Interviewer: The target is a bacterial ATP-dependent DNA ligase family profile domain-containing protein, possibly just one domain of it.

Target sequence: MARKQQARPSGYVLFDVVYEDGTQTSNRKVPATELGGLDGDAPARTIIEDQDQKIAEMSGNRRSRIKSLARAGKAKVKAAS

Starting nanobody: QVQLVESGGGLVQAGGSLRLSCAASGRLSETSVSGWFRQAPGKEREFVAVVDSRYGPPDYAHSVKGRFTISRDNAKNTVYLQMNSLKPEDTAVYYCAVRLRLSPGDPEFYWGQGTQVTVSS

The two are predicted to dock like this:
Amino acid sequence: MARKQQARPSGYVLFDVVYEDGTQTSNRKVPATELGGLDGDAPARTIIEDQDQKIAEMSGNRRSRIKSLARAGKAKVKAAS
Amino acid sequence: QVQLVESGGGLVQAGGSLRLSCAASGRLSETSVSGWFRQAPGKEREFVAVVDSRYGPPDYAHSVKGRFTISRDNAKNTVYLQMNSLKPEDTAVYYCAVRLRLSPGDPEFYWGQGTQVTVSS
Repeated sequence: MARKQQARPSGYVLFDVVYEDGTQTSNRKVPATELGGLDGDAPARTIIEDQDQKIAEMSGNRRSRIKSLARAGKAKVKAAS
Repeated sequence: QVQLVESGGGLVQAGGSLRLSCAASGRLSETSVSGWFRQAPGKEREFVAVVDSRYGPPDYAHSVKGRFTISRDNAKNTVYLQMNSLKPEDTAVYYCAVRLRLSPGDPEFYWGQGTQVTVSS
């Protein structure tokens, strides 16, 4: 009997970010498919920096460098709605 | 090449609400950003709101924070601007803009034609 293929896990993991100037952002979404390799959460920094840069290019409001980031809540492995 | 068409503008009384829509005719990249600018008569075009095409948080001009909400519906290839608590100072032509992360030959922004918003006292 053939098993029905489950959809590949998708969704996002939430991160909280502290910037060098002391400001913070929270619940930053990173696609779960970008995480889980041997580097763990390291790709999240690059992804969030890219998000910040793209927003700043239109708004003119640039963020300072990321000081730290950490997972904010449980990883979501389902497709994002 | 992307074409953008704004709709939803009009005349509204102060304190009222409008919802602007910006429909894109071409496929938008998941890495693009979308936003709204406005230009009042005799003034320079100014930034209003921006959202990343994927998961980045939105950002707003200080003058509209708390009153305007930008959102994006990727399935409909459409960007929205919900404008609440409108003031006469919000009177302007509102332009949708998209920045694509493509080749060096692309313009910095693709712009719509604009939609007039007039807020009466």

Designer: Every structure here, and every gain, loss or lack of change, is a computed estimate rather than a measurement.

Interviewer: Numbering sequentially along each chain, the first candidate is D52L in CDR2, where the aspartate rests against target I55. What happens?

Designer: Predicted binding is essentially unchanged, so the parent sequence stays. Leucine touches target Q51 instead, and binder F47 loses contact with target M58. The extra hydrophobicity seems to buy nothing.

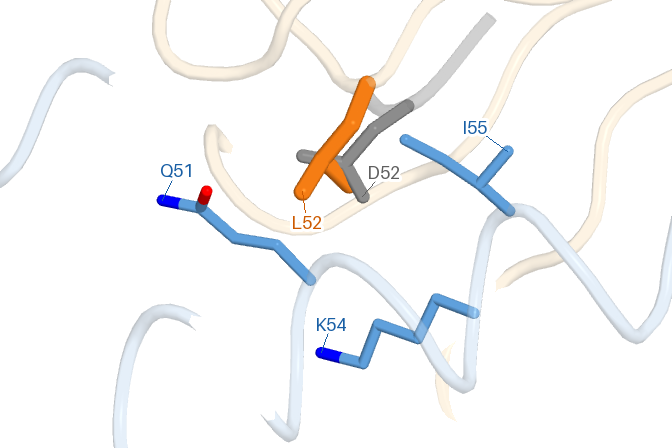
D52L beside target Q51, K54 and I55, with the old side chain gray, the new one orange and target residues blue. These views use one predicted model apiece and draw its polar contacts as dashes; some don't hold up in repeat predictions, and the text doesn't count them.

Interviewer: What about V51L/F109S? Binder V51 has no stable contact, while F109 in CDR3 lies against target M58.

Designer: It comes out behind in the prediction, with no reliable binding pose. Serine may leave the methionine less covered, but V51L could also be responsible.

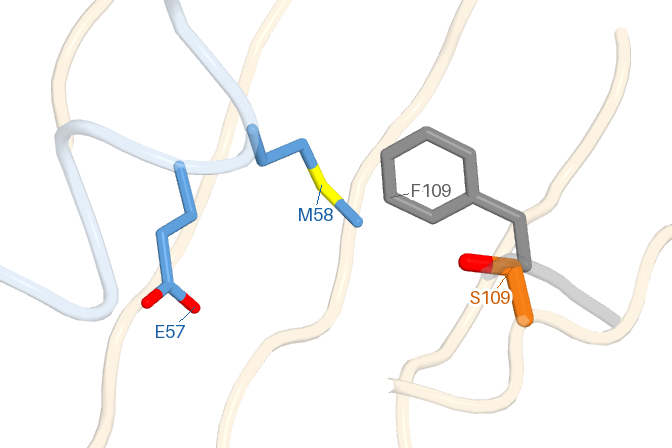
F109S overlaid on the parent pose, near target E57 and M58.

Interviewer: R54E reverses a charge in CDR2, where the arginine makes no lasting contact.

Designer: That is predicted to be beneficial, and it enters the parent sequence. Glutamate makes no lasting contact either, so contacts don't explain the gain. Negative charge may simply suit a target surface rich in lysine and arginine.

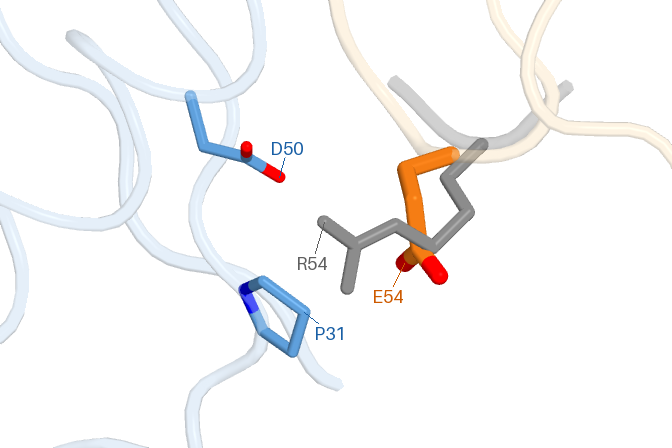
R54E with target P31 and D50.

Interviewer: And V51L/Y55H/A97V? Binder V51 now grazes target I55, Y55 sits against target P31, and A97 in CDR3 grazes target M58.

Designer: Predicted binding is greatly reduced, and no pose is trustworthy. Two positions gain bulk while the tyrosine gives way to a smaller ring, and I can't separate those effects.

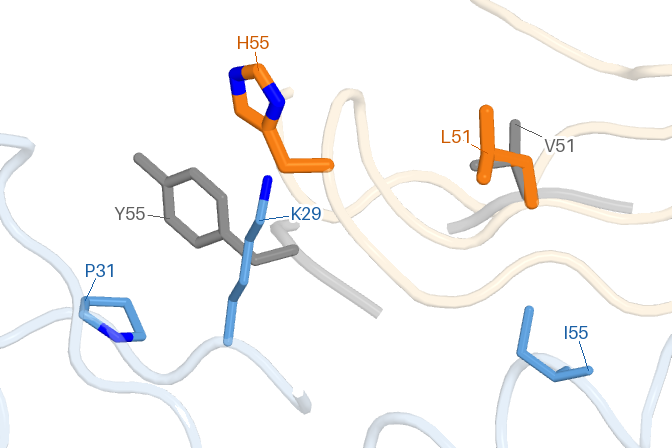
Y55H and V51L overlaid on the parent pose, near target K29, P31 and I55.

Interviewer: G35L adds a side chain in CDR1, where glycine just brushes target M58.

Designer: It is expected to be a weaker binder, without a convincing pose. The glycine probably leaves room for the methionine, and leucine would crowd that space.

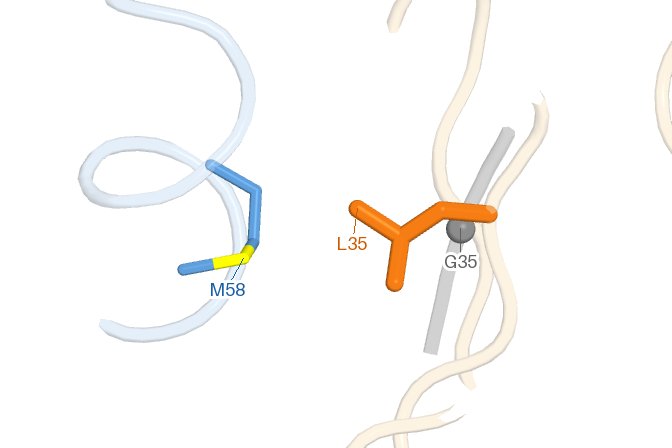
G35L next to target M58.

Interviewer: How does Y55K/D59N/A97F fare? The original residues meet target P31, I55 and, lightly, M58, respectively.

Designer: It is predicted to be strongly deleterious, with no dependable pose. It loses an aromatic ring, shifts the charge positive against a basic surface and adds bulk near the methionine. Any of these could hurt.

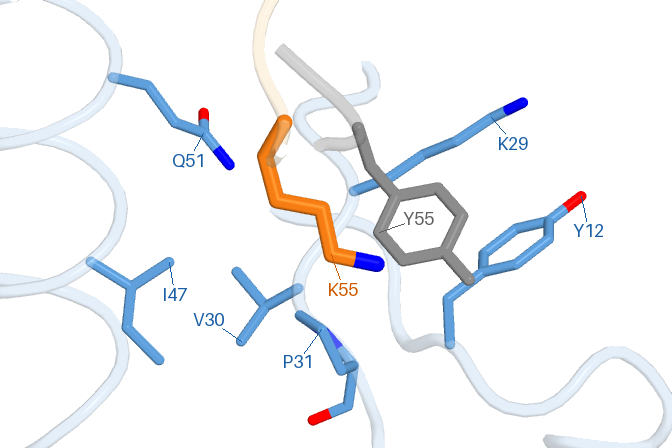
Y55K overlaid on the parent pose, near target Y12, K29, P31 and Q51.

Interviewer: In CDR2, P57D/D59T replaces a proline against target R28 and an aspartate against target I55.

Designer: This falls far behind in the prediction, and its placement is uncertain. An acid near arginine looks attractive, but aspartate may be too short, or losing binder D59 may be the cost.

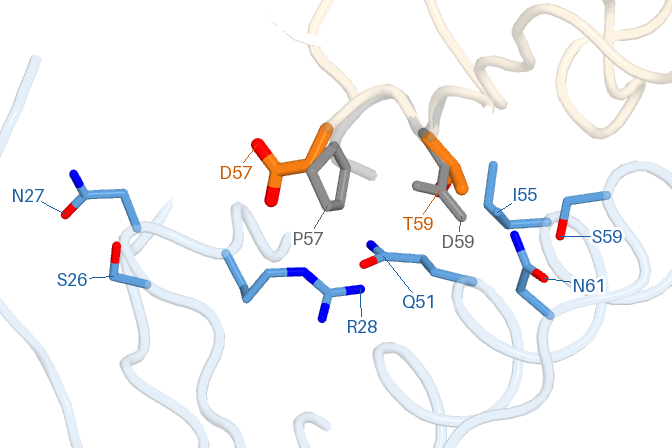
P57D and D59T overlaid on the parent pose, near target R28, I55, S59 and N61.

Interviewer: What of V50I/V51Y/F109S? Binder V50 nestles against target I55 and M58, V51 skims that isoleucine, and F109 touches that methionine.

Designer: Predicted binding drops sharply, leaving no credible pose. Enlarging both valines may disturb a close fit, though F109S again confounds the reading.

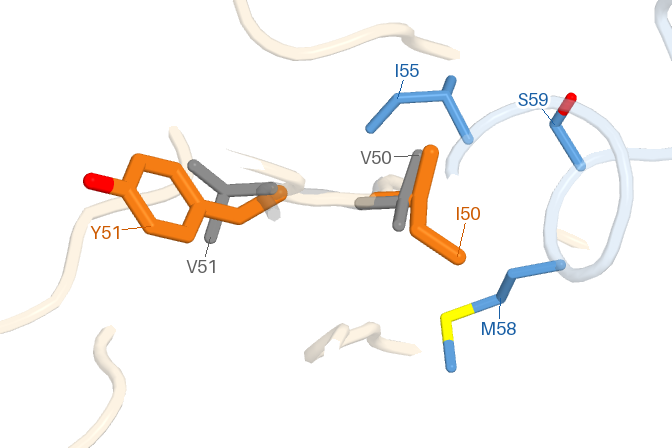
V50I and V51Y overlaid on the parent pose, near target I55, M58 and S59.

Interviewer: V33P/R99I changes a CDR1 valine against target K54 and M58, and a CDR3 arginine salt-bridged to target E57.

Designer: The pair is predicted to diminish binding, and the model settles on no pose. Isoleucine cannot form the salt bridge, and proline may distort the backbone, but neither is isolated.

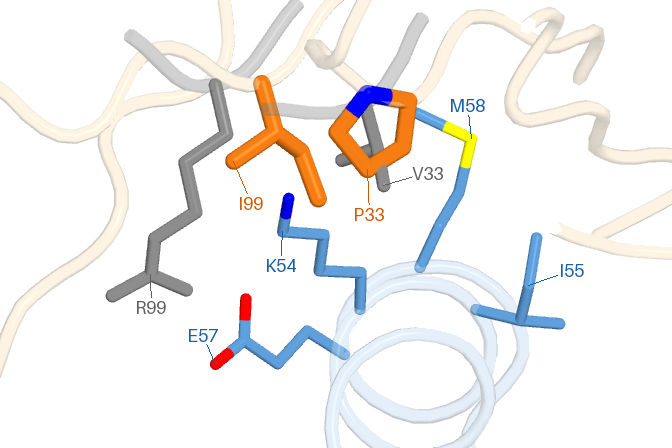
V33P and R99I with target K54, I55, E57 and M58.

Interviewer: And V33I/Y55F/G56I? Binder V33 contacts target K54 and M58, Y55 contacts target P31, and G56 lightly touches target Q51.

Designer: That is expected to be a much weaker binder, with no clear pose. Glycine permits backbone turns that isoleucine resists, so G56I is a suspect, though the other mutations may contribute.

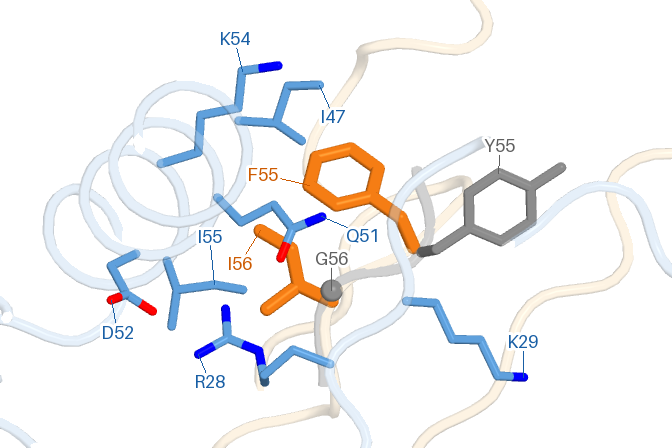
Y55F and G56I overlaid on the parent pose, near target R28, K29, Q51 and I55.

Interviewer: S53V/P58T/F109R alters two CDR2 residues without stable contacts, plus the phenylalanine on target M58.

Designer: Predicted binding is greatly improved, and all three join the parent sequence. Binder R109 keeps the methionine contact and hydrogen-bonds to the backbone of target E57. Binder D59 gains hydrogen bonds to target S59 and N61, while V53 and T58 make no stable contact. Arginine plausibly supplies both a long packing surface and a polar tip, though the credit belongs to the trio.

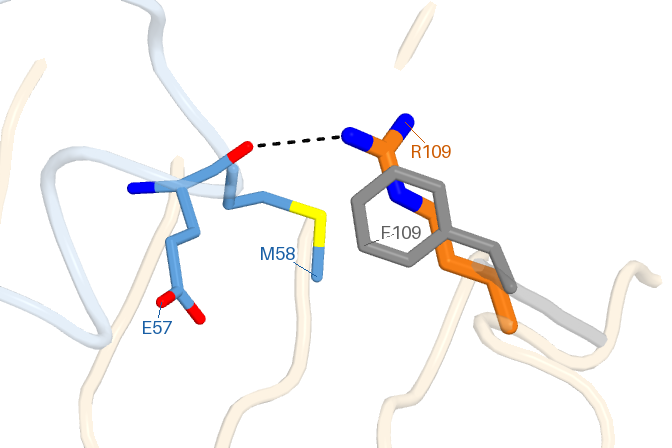
F109R with target E57 and M58.

Interviewer: V50M lengthens the CDR2 side chain against target I55 and M58.

Designer: It is predicted to be highly deleterious. Methionine touches the same two residues, and binder D52 even gains a salt bridge to target K54, so the contacts don't explain it. I infer that a compact side chain fits better against this helix.

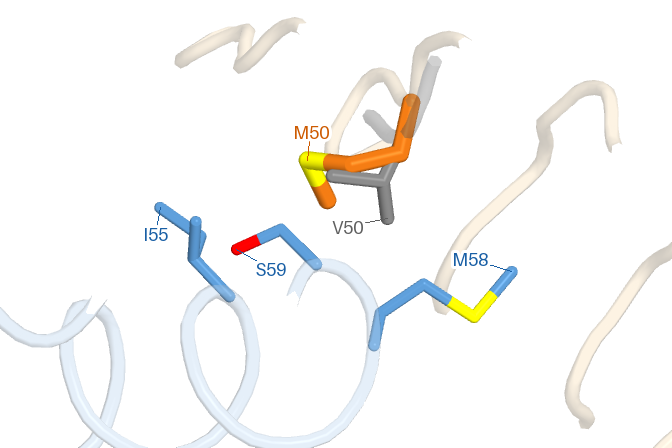
V50M with target I55, M58 and S59.

Interviewer: What about V33N/Y55F/P57H? Binder V33 meets target K54 and M58, Y55 now spans target Y12, K29, P31 and Q51, and P57 meets target R28.

Designer: Predicted binding is reduced. Phenylalanine keeps the tyrosine's partners, and histidine hydrogen-bonds to target R28 and reaches target I55. However, asparagine loses target K54, and binder D59 loses its hydrogen bonds. A polar residue at 33 may suit the hydrophobic patch poorly, but that isn't tested alone.

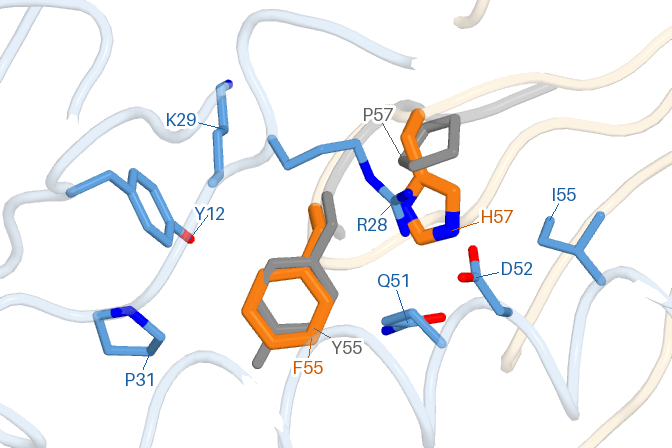
Y55F and P57H with target Y12, R28, K29, P31 and I55.

Interviewer: R99T replaces the arginine paired with target E57.

Designer: It is predicted to be neutral, and the parent sequence keeps R99. Threonine only grazes target M58, but binder D52 and R101 form salt bridges with target K54 and D50, respectively. These may compensate, so the original bridge looks dispensable.

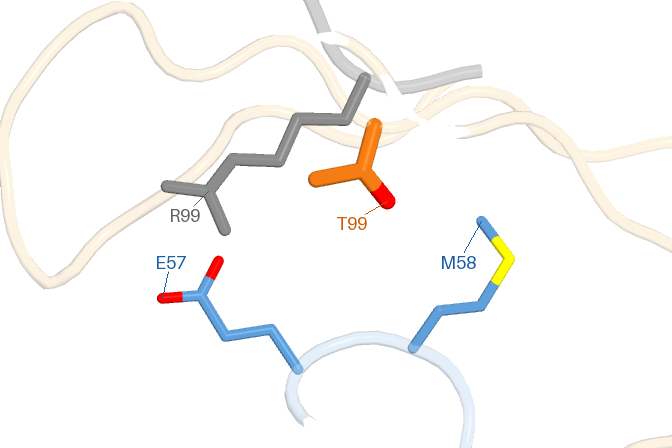
R99T with target E57 and M58.

Interviewer: P57E/R101W changes the proline on target R28 and a CDR3 arginine with no stable contact in the parent.

Designer: The pair is predicted to boost binding, and both are carried forward. Binder E57 forms salt bridges with target R28 and R63, and W101 lies against target K54 and E57. The backbone of binder T58 hydrogen-bonds to target R63, although binder D59 loses its hydrogen bonds. Glutamate's reach and tryptophan's broad face may both help.

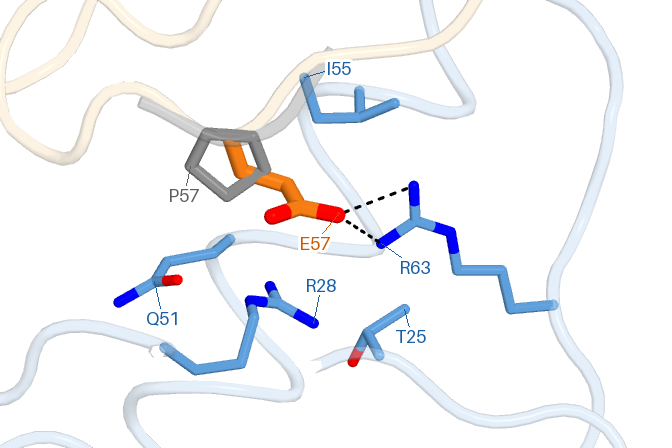
P57E with target T25, R28, I55 and R63.

Interviewer: And V33I/E57P/P107S? Binder V33 touches target K54 and M58, binder E57 bridges the two arginines, and P107 in CDR3 rests on target E57.

Designer: It comes out far behind in the prediction. Isoleucine keeps the valine's contacts, but proline only touches target R28, and serine has no stable partner. Binder T58 loses its hydrogen bond, R99 leaves target M58, and W101 leaves target E57. The missing salt bridges probably matter, alongside the reduced CDR3 packing.

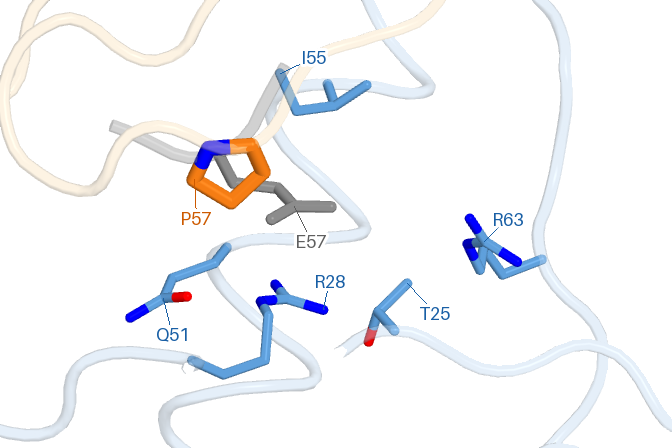
E57P with target T25, R28, I55 and R63.

Interviewer: Which design is best overall?

Designer: S53V/R54E/P57E/P58T/R101W/F109R, which is expected to be a much stronger binder than the start and has a confidently modelled interface.

Its sequence: QVQLVESGGGLVQAGGSLRLSCAASGRLSETSVSGWFRQAPGKEREFVAVVDVEYGETDYAHSVKGRFTISRDNAKNTVYLQMNSLKPEDTAVYYCAVRLWLSPGDPERYWGQGTQVTVSS

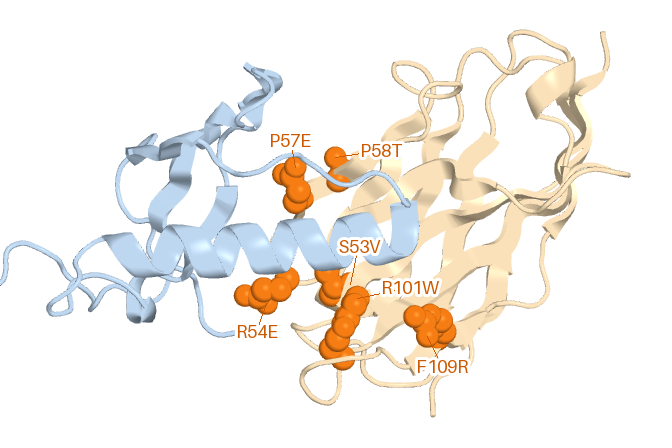
The final complex, with the target pale blue, the binder pale orange and side chains that differ from the start as orange spheres.

Interviewer: So what does this target want from a binder?

Designer: The predictions favor a close hydrophobic fit around the target's helical I55 and M58. Binder V33, V50 and framework F37 and F47 surround the methionine, with glycine at 35 apparently leaving room.

In CDR2, they favor an aromatic at 55 against target Y12, K29, P31 and Q51, with glutamates on either side. In the final model, binder E54 hydrogen-bonds to target Y12, and binder E57 pairs with target R28 and R63. In CDR3, W101 and P107 cover target E57, while R109 and the replaceable R99 supply its opposite charge.

Avoid leucine at 35 and methionine at 50, each predicted to reduce binding on its own. Extra bulk at 51, 56 or 97 and replacements for V33 or D59 also look unfavorable, though that evidence comes only from combined mutations.